# Designing a minibinder against a Lactobacillaceae metal-binding protein

The target is a metal-binding protein from Lactobacillaceae, or possibly one domain of it.

Target sequence: MKWSLKELEKYRNEPLRIDETLDVKVKMLDRFADRVIDIDPVKVVGTVMVDRDDVLLDVKVSGKAVVPSSRSLAPVDFPFDFDMNEIYITEESHFDRYEENETVLLLETQTVDLDEGVIDNIIAQIPMQILTESERNGQDMPTGNGWEVISEDDYTAEQEENQPIDPRLAKLKGLFPDQDQDR

Starting binder: RRRRRRLRDESFTNIVRVHGVRFDGDGEPLLPEDAREYLSPRLRAARALAAVIAYLADDDDEDVESSITVTSEFDANGDLVITLRMSAYFR

Predicted complex (target, then binder):
Amino acid sequence: MKWSLKELEKYRNEPLRIDETLDVKVKMLDRFADRVIDIDPVKVVGTVMVDRDDVLLDVKVSGKAVVPSSRSLAPVDFPFDFDMNEIYITEESHFDRYEENETVLLLETQTVDLDEGVIDNIIAQIPMQILTESERNGQDMPTGNGWEVISEDDYTAEQEENQPIDPRLAKLKGLFPDQDQDR
Amino acid sequence: RRRRRRLRDESFTNIVRVHGVRFDGDGEPLLPEDAREYLSPRLRAARALAAVIAYLADDDDEDVESSITVTSEFDANGDLVITLRMSAYFR
Repeated sequence: MKWSLKELEKYRNEPLRIDETLDVKVKMLDRFADRVIDIDPVKVVGTVMVDRDDVLLDVKVSGKAVVPSSRSLAPVDFPFDFDMNEIYITEESHFDRYEENETVLLLETQTVDLDEGVIDNIIAQIPMQILTESERNGQDMPTGNGWEVISEDDYTAEQEENQPIDPRLAKLKGLFPDQDQDR
Repeated sequence: RRRRRRLRDESFTNIVRVHGVRFDGDGEPLLPEDAREYLSPRLRAARALAAVIAYLADDDDEDVESSITVTSEFDANGDLVITLRMSAYFR
């Protein structure tokens, strides 16, 4: 869903009401497949209006995504419900109208793309660390023959109890196949 | 083009301990294949997250710094400990 600035001109005195369910899964996964496994249709409710040629978007965004655990990569449900308040300007001098705590975007194409803005804001809501419930409780740590995953808390505690060992830095050349793929 | 997003200071760490690690002729650690298969996707995920953070940040004013480090050391038992750390700091 997107609008041209020409389409929005009639909302200078009366807001455009938004009550939409956006199917953004294809666009989300095309851009952010490594960050998001899946996403349900997203509910967007609020208003768009024009003030002195600037576009003011004020909506509530709610839904659910599925995100890989930061540790195991197991799927974790991530429900979200947040406010998205964005200001779209066409002239760089219009930045001076707004405070530093306001989200102001300079449009390149004379269009407001709600789908793209919603996708960006959802991605920004996802915490850098997401764990399953068992992982938060220190359970189900991955292991294999001759190796294990350990938590940072446990390793820190071990380091504080033991005398430091002179670290021998193993060279990491060739440890990760993706380091050798790009030319 | 100027963009501001709500982002927080965050970090996460993946730590793998390898018992009885062996080395090749160049001195590189020979990890068990499944340990390597555990670490490689997580490094790719960290790089993808760093790219997302850079996309969302305003490149003109250094408001966001992110880093990915892969380090290794030997613990008190002589096991190899590999640490993948991702950090992002927002000013």

The 91-residue binder pairs its first strand with the backbone of target Glu148 and Ile150. Its helix runs past target Trp147, Leu73, Met128 and Phe32, while its other strands meet target Tyr155. All structures and binding changes here are computed predictions, unconfirmed by measurement. Each round starts from the baseline, the best design so far.

## Round 1: Phe12→Ile, Asn77→Leu

Problem: First-strand Phe12 touches target Ser70, Met128 and Gln129, and loop residue Asn77 grazes target Ile165. What do these substitutions do?

Solution: Predicted binding is about level, so the baseline stays. Ile12 keeps only target Met128, and Leu77 has no lasting contact.

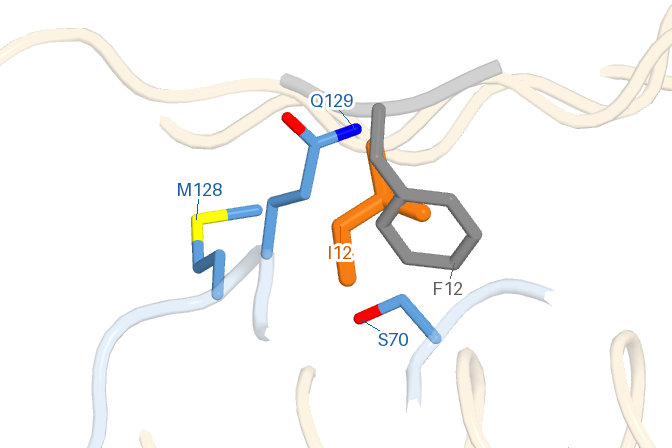
Phe12→Ile, with the old side chain gray, the new one orange, and target Ser70, Met128 and Gln129 blue. Throughout, dashed lines are the polar contacts of just the one model drawn; the text goes by what most predictions agree on, which may be fewer bonds.

## Round 2: Val18→Lys, Glu73→Pro

Problem: First-strand Val18 brushes target Gly146 and Trp147, while second-strand Glu73 hydrogen-bonds to target Tyr155. How do lysine and proline fare?

Solution: They bring a large predicted loss and are dropped. No reliable pose emerges. Proline may disrupt the strand, or lysine's charge may be poorly accommodated.

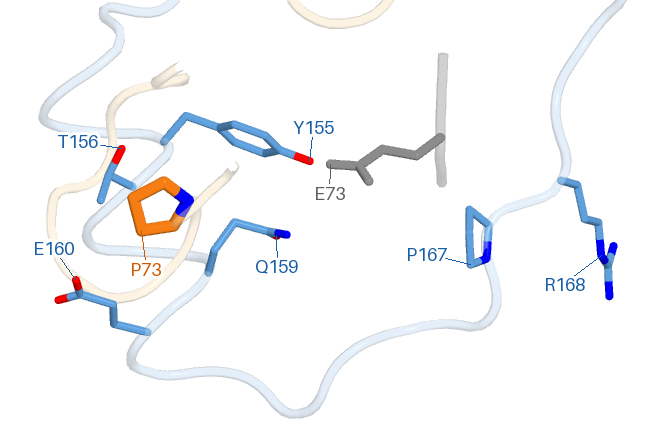
Glu73→Pro, overlaid on the earlier pose near target Tyr155 and Gln159.

## Round 3: Thr13→Tyr, Glu28→Pro, Leu49→Phe

Problem: Strand residue Thr13 hydrogen-bonds to target Glu152, loop residue Glu28 contacts target Lys171 through Lys173, and helical Leu49 meets target Arg35 and Met128. What follows from replacing them?

Solution: The prediction hardly moves, and the baseline stands. Tyr13 and Pro28 lose their predecessors' hydrogen bonds, while Phe49 keeps the same partners.

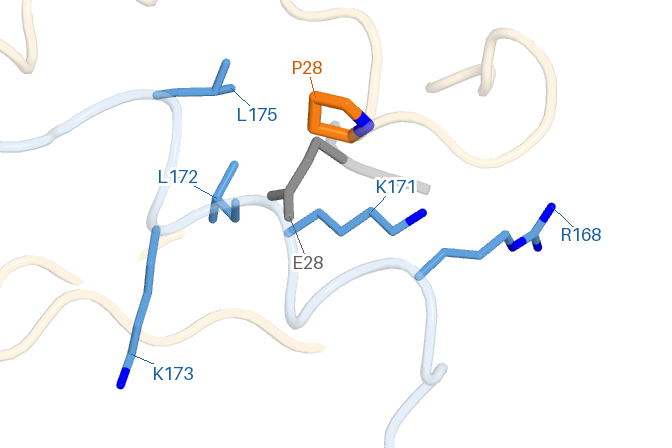
Glu28→Pro beside target Lys171, Leu172, Lys173 and Leu175.

## Round 4: Arg17→Lys

Problem: First-strand Arg17 forms salt bridges with target Glu148 and Glu158 and rests on Ile150. How does lysine compare?

Solution: With no clear predicted gain or loss, arginine stays. Lys17 retains a backbone hydrogen bond to target Glu148 and the bridge to Glu158, which may suffice.

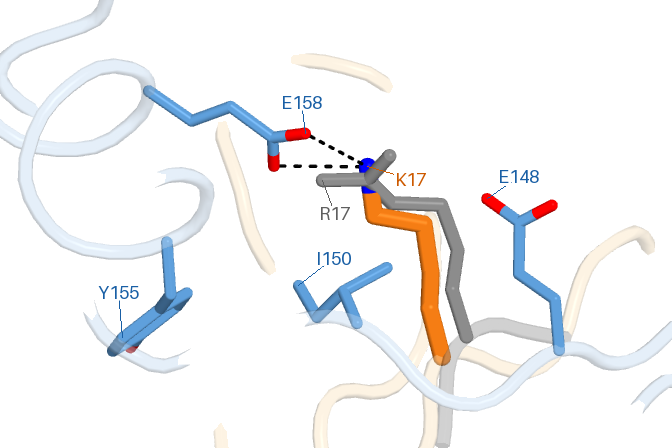
Arg17→Lys beside target Glu148, Ile150 and Glu158.

## Round 5: Asp34→Gln, Leu43→Ile

Problem: On the binder's helix, Asp34 hydrogen-bonds to target Trp147 and Leu43 touches target Phe176. Do these substitutions matter?

Solution: Predicted binding is much the same, and neither is kept. Both new residues preserve those contacts, suggesting that binder position 34 needs no charge.

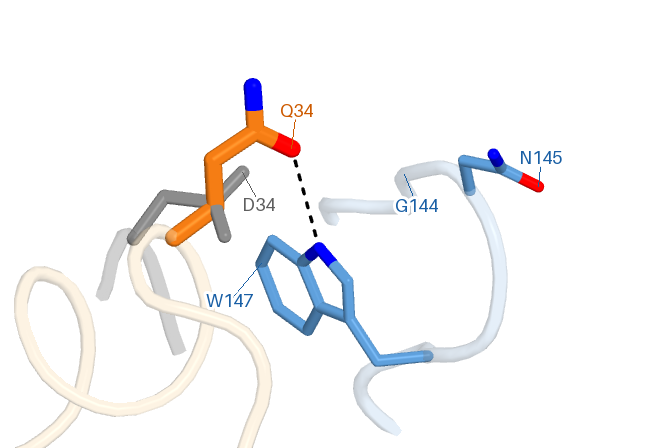
Asp34→Gln beside target Gly144, Asn145 and Trp147.

## Round 6: Ile15→Val, Phe74→Trp

Problem: First-strand Ile15 lies against target Ile150, Glu152 and Tyr155, and second-strand Phe74 against target Arg168. What if one shrinks and the other grows?

Solution: The result is a predicted tie, leaving the baseline in place. Val15 holds the same contacts, while Trp74 shifts to target Ile165, Leu169 and Ala170.

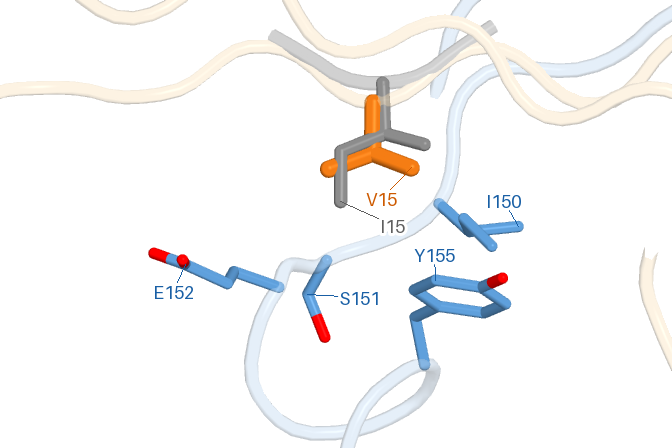
Ile15→Val among target Ile150, Glu152 and Tyr155.

## Round 7: Glu10→Asp

Problem: First-strand Glu10 touches target Met128 and hydrogen-bonds to its backbone. What does a shorter acid do?

Solution: It gives a large predicted gain and enters the baseline. Asp10 makes the same contacts, so these alone do not explain the result. Elsewhere, binder Arg2 gains a salt bridge to target Glu92 and a backbone hydrogen bond with Leu106, and binder Arg4 bonds to the backbone of target Tyr98. The shorter side chain may help the binder's N-terminal loop settle.

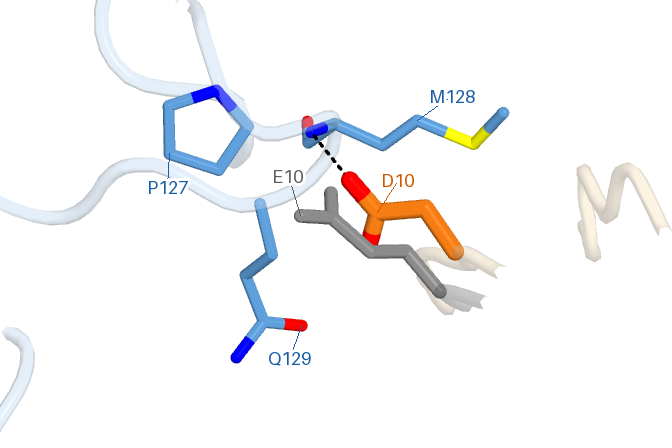
Glu10→Asp beside target Pro127, Met128 and Gln129.

## Round 8: Ile53→Thr, Leu56→Glu

Problem: In the baseline's helix, Ile53 rests on target Met128, and Leu56 on target Asp120 and Ala124. How do polar replacements fare?

Solution: A predicted loss rules the pair out. Neither holds a steady contact, and binder Arg2 loses its new bonds. Reduced hydrophobic packing is a likely cause, perhaps with repulsion between Glu56 and target Asp120.

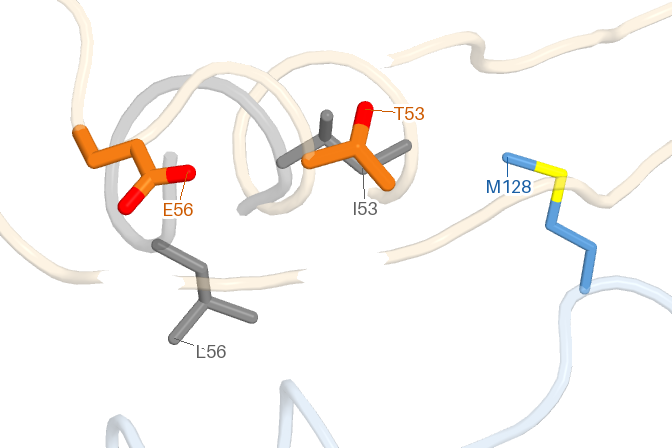
Leu56→Glu and Ile53→Thr with target Met128, the old binder overlaid on the new pose.

## Round 9: Phe12→Met, Asp34→Ser, Ala45→Phe

Problem: Binder Phe12 now touches target Met128 and Gln129, binder Asp34 bonds to target Trp147, and helical Ala45 has no stable partner. What happens when all three change?

Solution: The trio earns a predicted gain and is carried forward. Met12 adds target Ser70, Ser34 keeps the hydrogen bond, and Phe45 reaches target Pro68, Ser70 and Leu73. Its ring plausibly covers nonpolar surface beyond alanine's reach, though no substitution is tested alone.

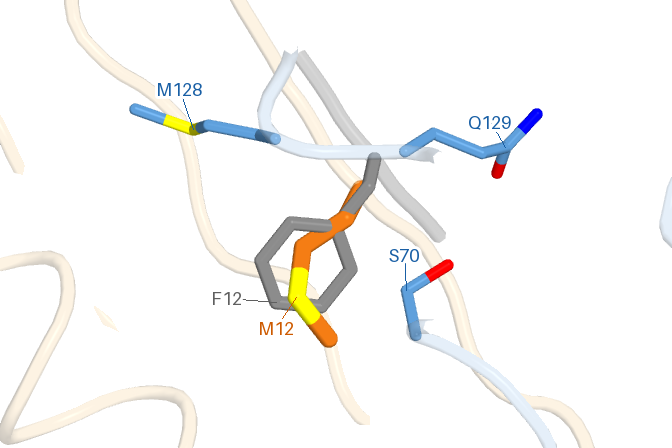
Phe12→Met beside target Ser70, Met128 and Gln129.

## Round 10: Ala35→Asp

Problem: Helical Ala35 sits against target Trp147. What is the effect of aspartate here?

Solution: The predicted loss is large, so alanine stays. The variant has no dependable pose, probably because a larger, charged group fits badly against the indole ring and is costly to remove from water.

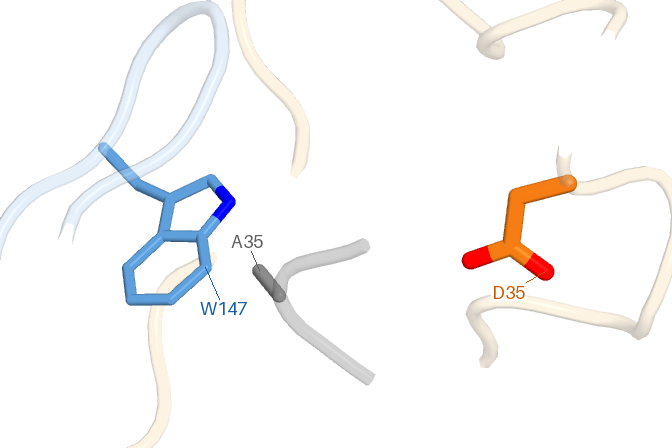
Ala35→Asp, overlaid on the earlier pose beside target Trp147.

## Round 11: Arg42→Met, Leu49→Gln

Problem: Helical Arg42 hydrogen-bonds to the backbone of target Arg71 and Ser72 and touches Leu73. Binder Leu49 meets target Arg35 and Met128. How does this pair of substitutions fare?

Solution: A predicted gain makes this the baseline. Met42 lies against target Ser70, Arg71 and Leu73, while Gln49 keeps leucine's partners. Methionine may suit the nonpolar patch beside binder Phe45, or glutamine may suit the charged target Arg35; their shares are unresolved.

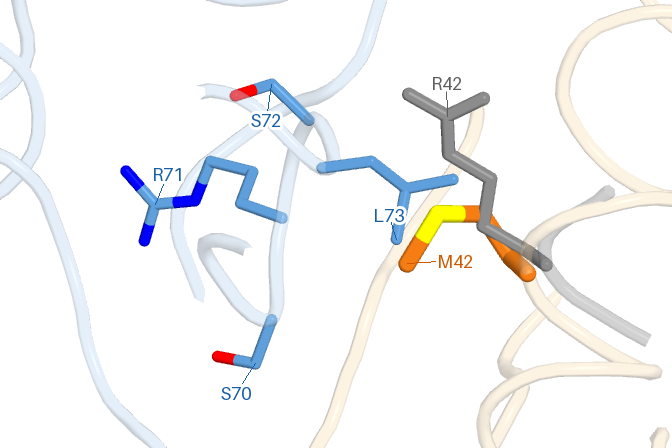
Arg42→Met beside target Ser70, Arg71, Ser72 and Leu73.

## Round 12: Ala48→Ile, Asp61→Ala, Thr83→Ile

Problem: Helical Ala48 touches target Asp34, while the binder's loop residue Asp61 and third-strand Thr83 lack steady contacts. What do more hydrophobic residues do?

Solution: Little changes in predicted binding, and none is adopted. Ile48 keeps the same partner, Ala61 stays unengaged, and Ile83 only skims target Tyr155.

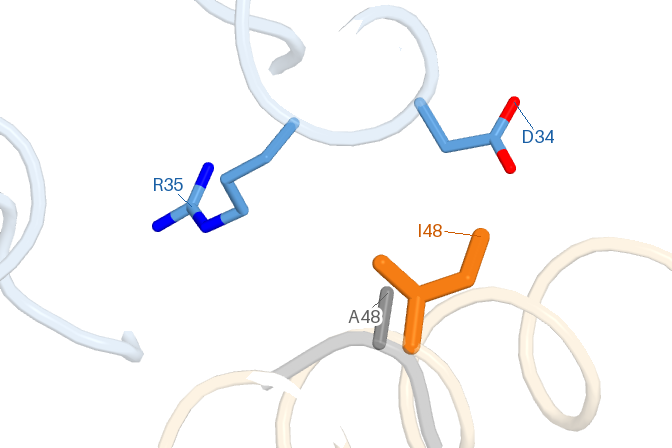
Ala48→Ile beside target Asp34 and Arg35.

## Round 13: Arg3→Phe, Ala48→Ile, Asn77→Asp

Problem: In the binder, loop residue Arg3 touches target Leu105, Ala48 meets target Asp34, and Asn77 has no regular partner. Does this combination shift the prediction?

Solution: It comes out about even, and the baseline holds. Phe3 and Ile48 inherit the old contacts, and Asp77 adds none.

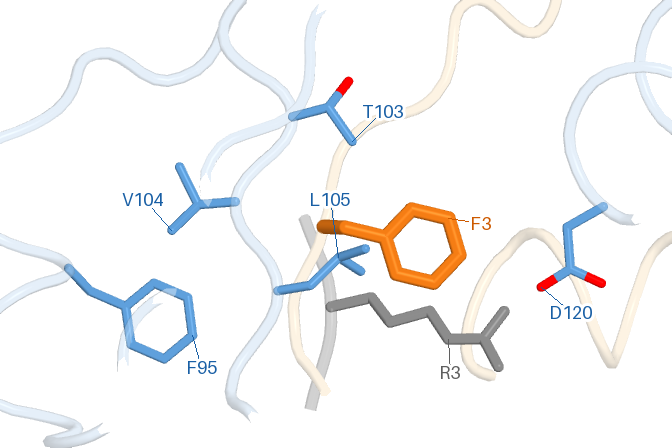
Arg3→Phe near target Phe95, Val104 and Leu105.

## Round 14: Val52→Ile

Problem: Helical Val52 nestles against target Phe32 and Ile123. What does an extra carbon do?

Solution: Predicted binding is essentially unchanged, so valine remains. Ile52 keeps both partners and adds target Arg35, suggesting room for either side chain.

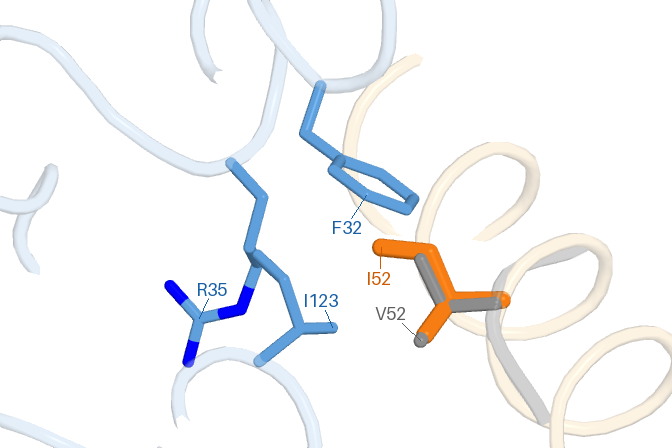
Val52→Ile among target Phe32, Arg35 and Ile123.

## Round 15: Arg8→Phe, Arg17→Tyr, Ser34→Glu

Problem: Loop residue Arg8 hydrogen-bonds to the backbone of target Ala124 and Gln125. Binder Arg17 bridges to target Glu148 and Glu158, and binder Ser34 bonds to target Trp147. What comes of replacing them?

Solution: The set is rejected after a predicted loss. Phe8 loses steady contact, Tyr17 trades both salt bridges for a hydrogen bond to target Glu158, and Glu34 keeps serine's contacts. The missing arginine interactions are plausible causes, but neither is isolated.

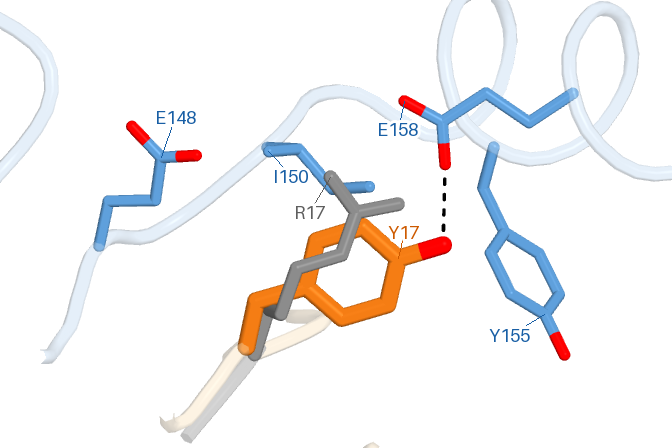
Arg17→Tyr among target Glu148, Ile150, Tyr155 and Glu158.

## Round 16: Arg3→Phe, Met86→Leu

Problem: Binder Arg3 rests on target Leu105, and third-strand Met86 on target Met128. How do these substitutions compare with the baseline?

Solution: Neither a predicted gain nor a loss is evident, so the baseline stays. Phe3 moves to target Asp120 and Asn121, while Leu86 keeps methionine's contact.

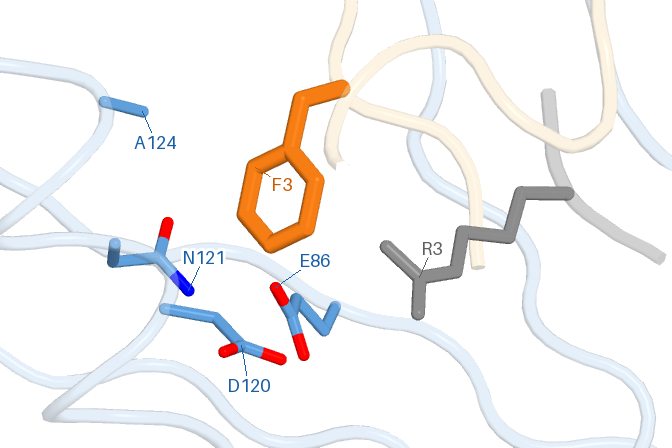
Arg3→Phe near target Asp120 and Asn121, the old binder overlaid on the new pose.

## The resulting design

The best design comes from round 11 and carries Glu10→Asp, Phe12→Met, Asp34→Ser, Arg42→Met, Ala45→Phe and Leu49→Gln, for a large predicted gain over the start.

Final binder: RRRRRRLRDDSMTNIVRVHGVRFDGDGEPLLPESAREYLSPMLRFARAQAAVIAYLADDDDEDVESSITVTSEFDANGDLVITLRMSAYFR

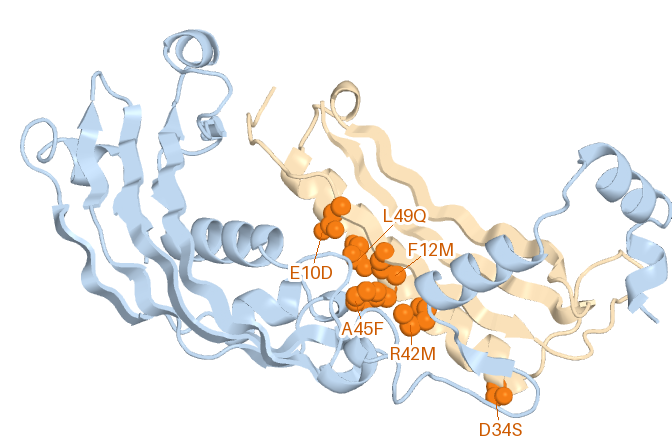
The final complex, with the target pale blue, the binder pale orange and the substituted side chains as orange spheres.

## What this target wants

The predictions favor a first strand whose positions 15 and 17 pair with the backbone of target Ile150 and Glu148, with arginine or lysine at 17 facing target Glu158. Aspartate is preferred to glutamate at binder position 10, beside target Met128. Against target Trp147, alanine suits binder position 35, while 34 accepts several hydrogen-bonding side chains.

Further along the helix, the favored design places hydrophobic Met42 and Phe45 over target Leu73 and polar Gln49 by target Arg35, although each arrived with other substitutions. Binder positions 52, 53 and 56 stay aliphatic.

The predictions disfavor aspartate at binder position 35, as well as three binder combinations: Lys18 with Pro73, Thr53 with Glu56, and aromatic replacements for Arg8 and Arg17 alongside Glu34.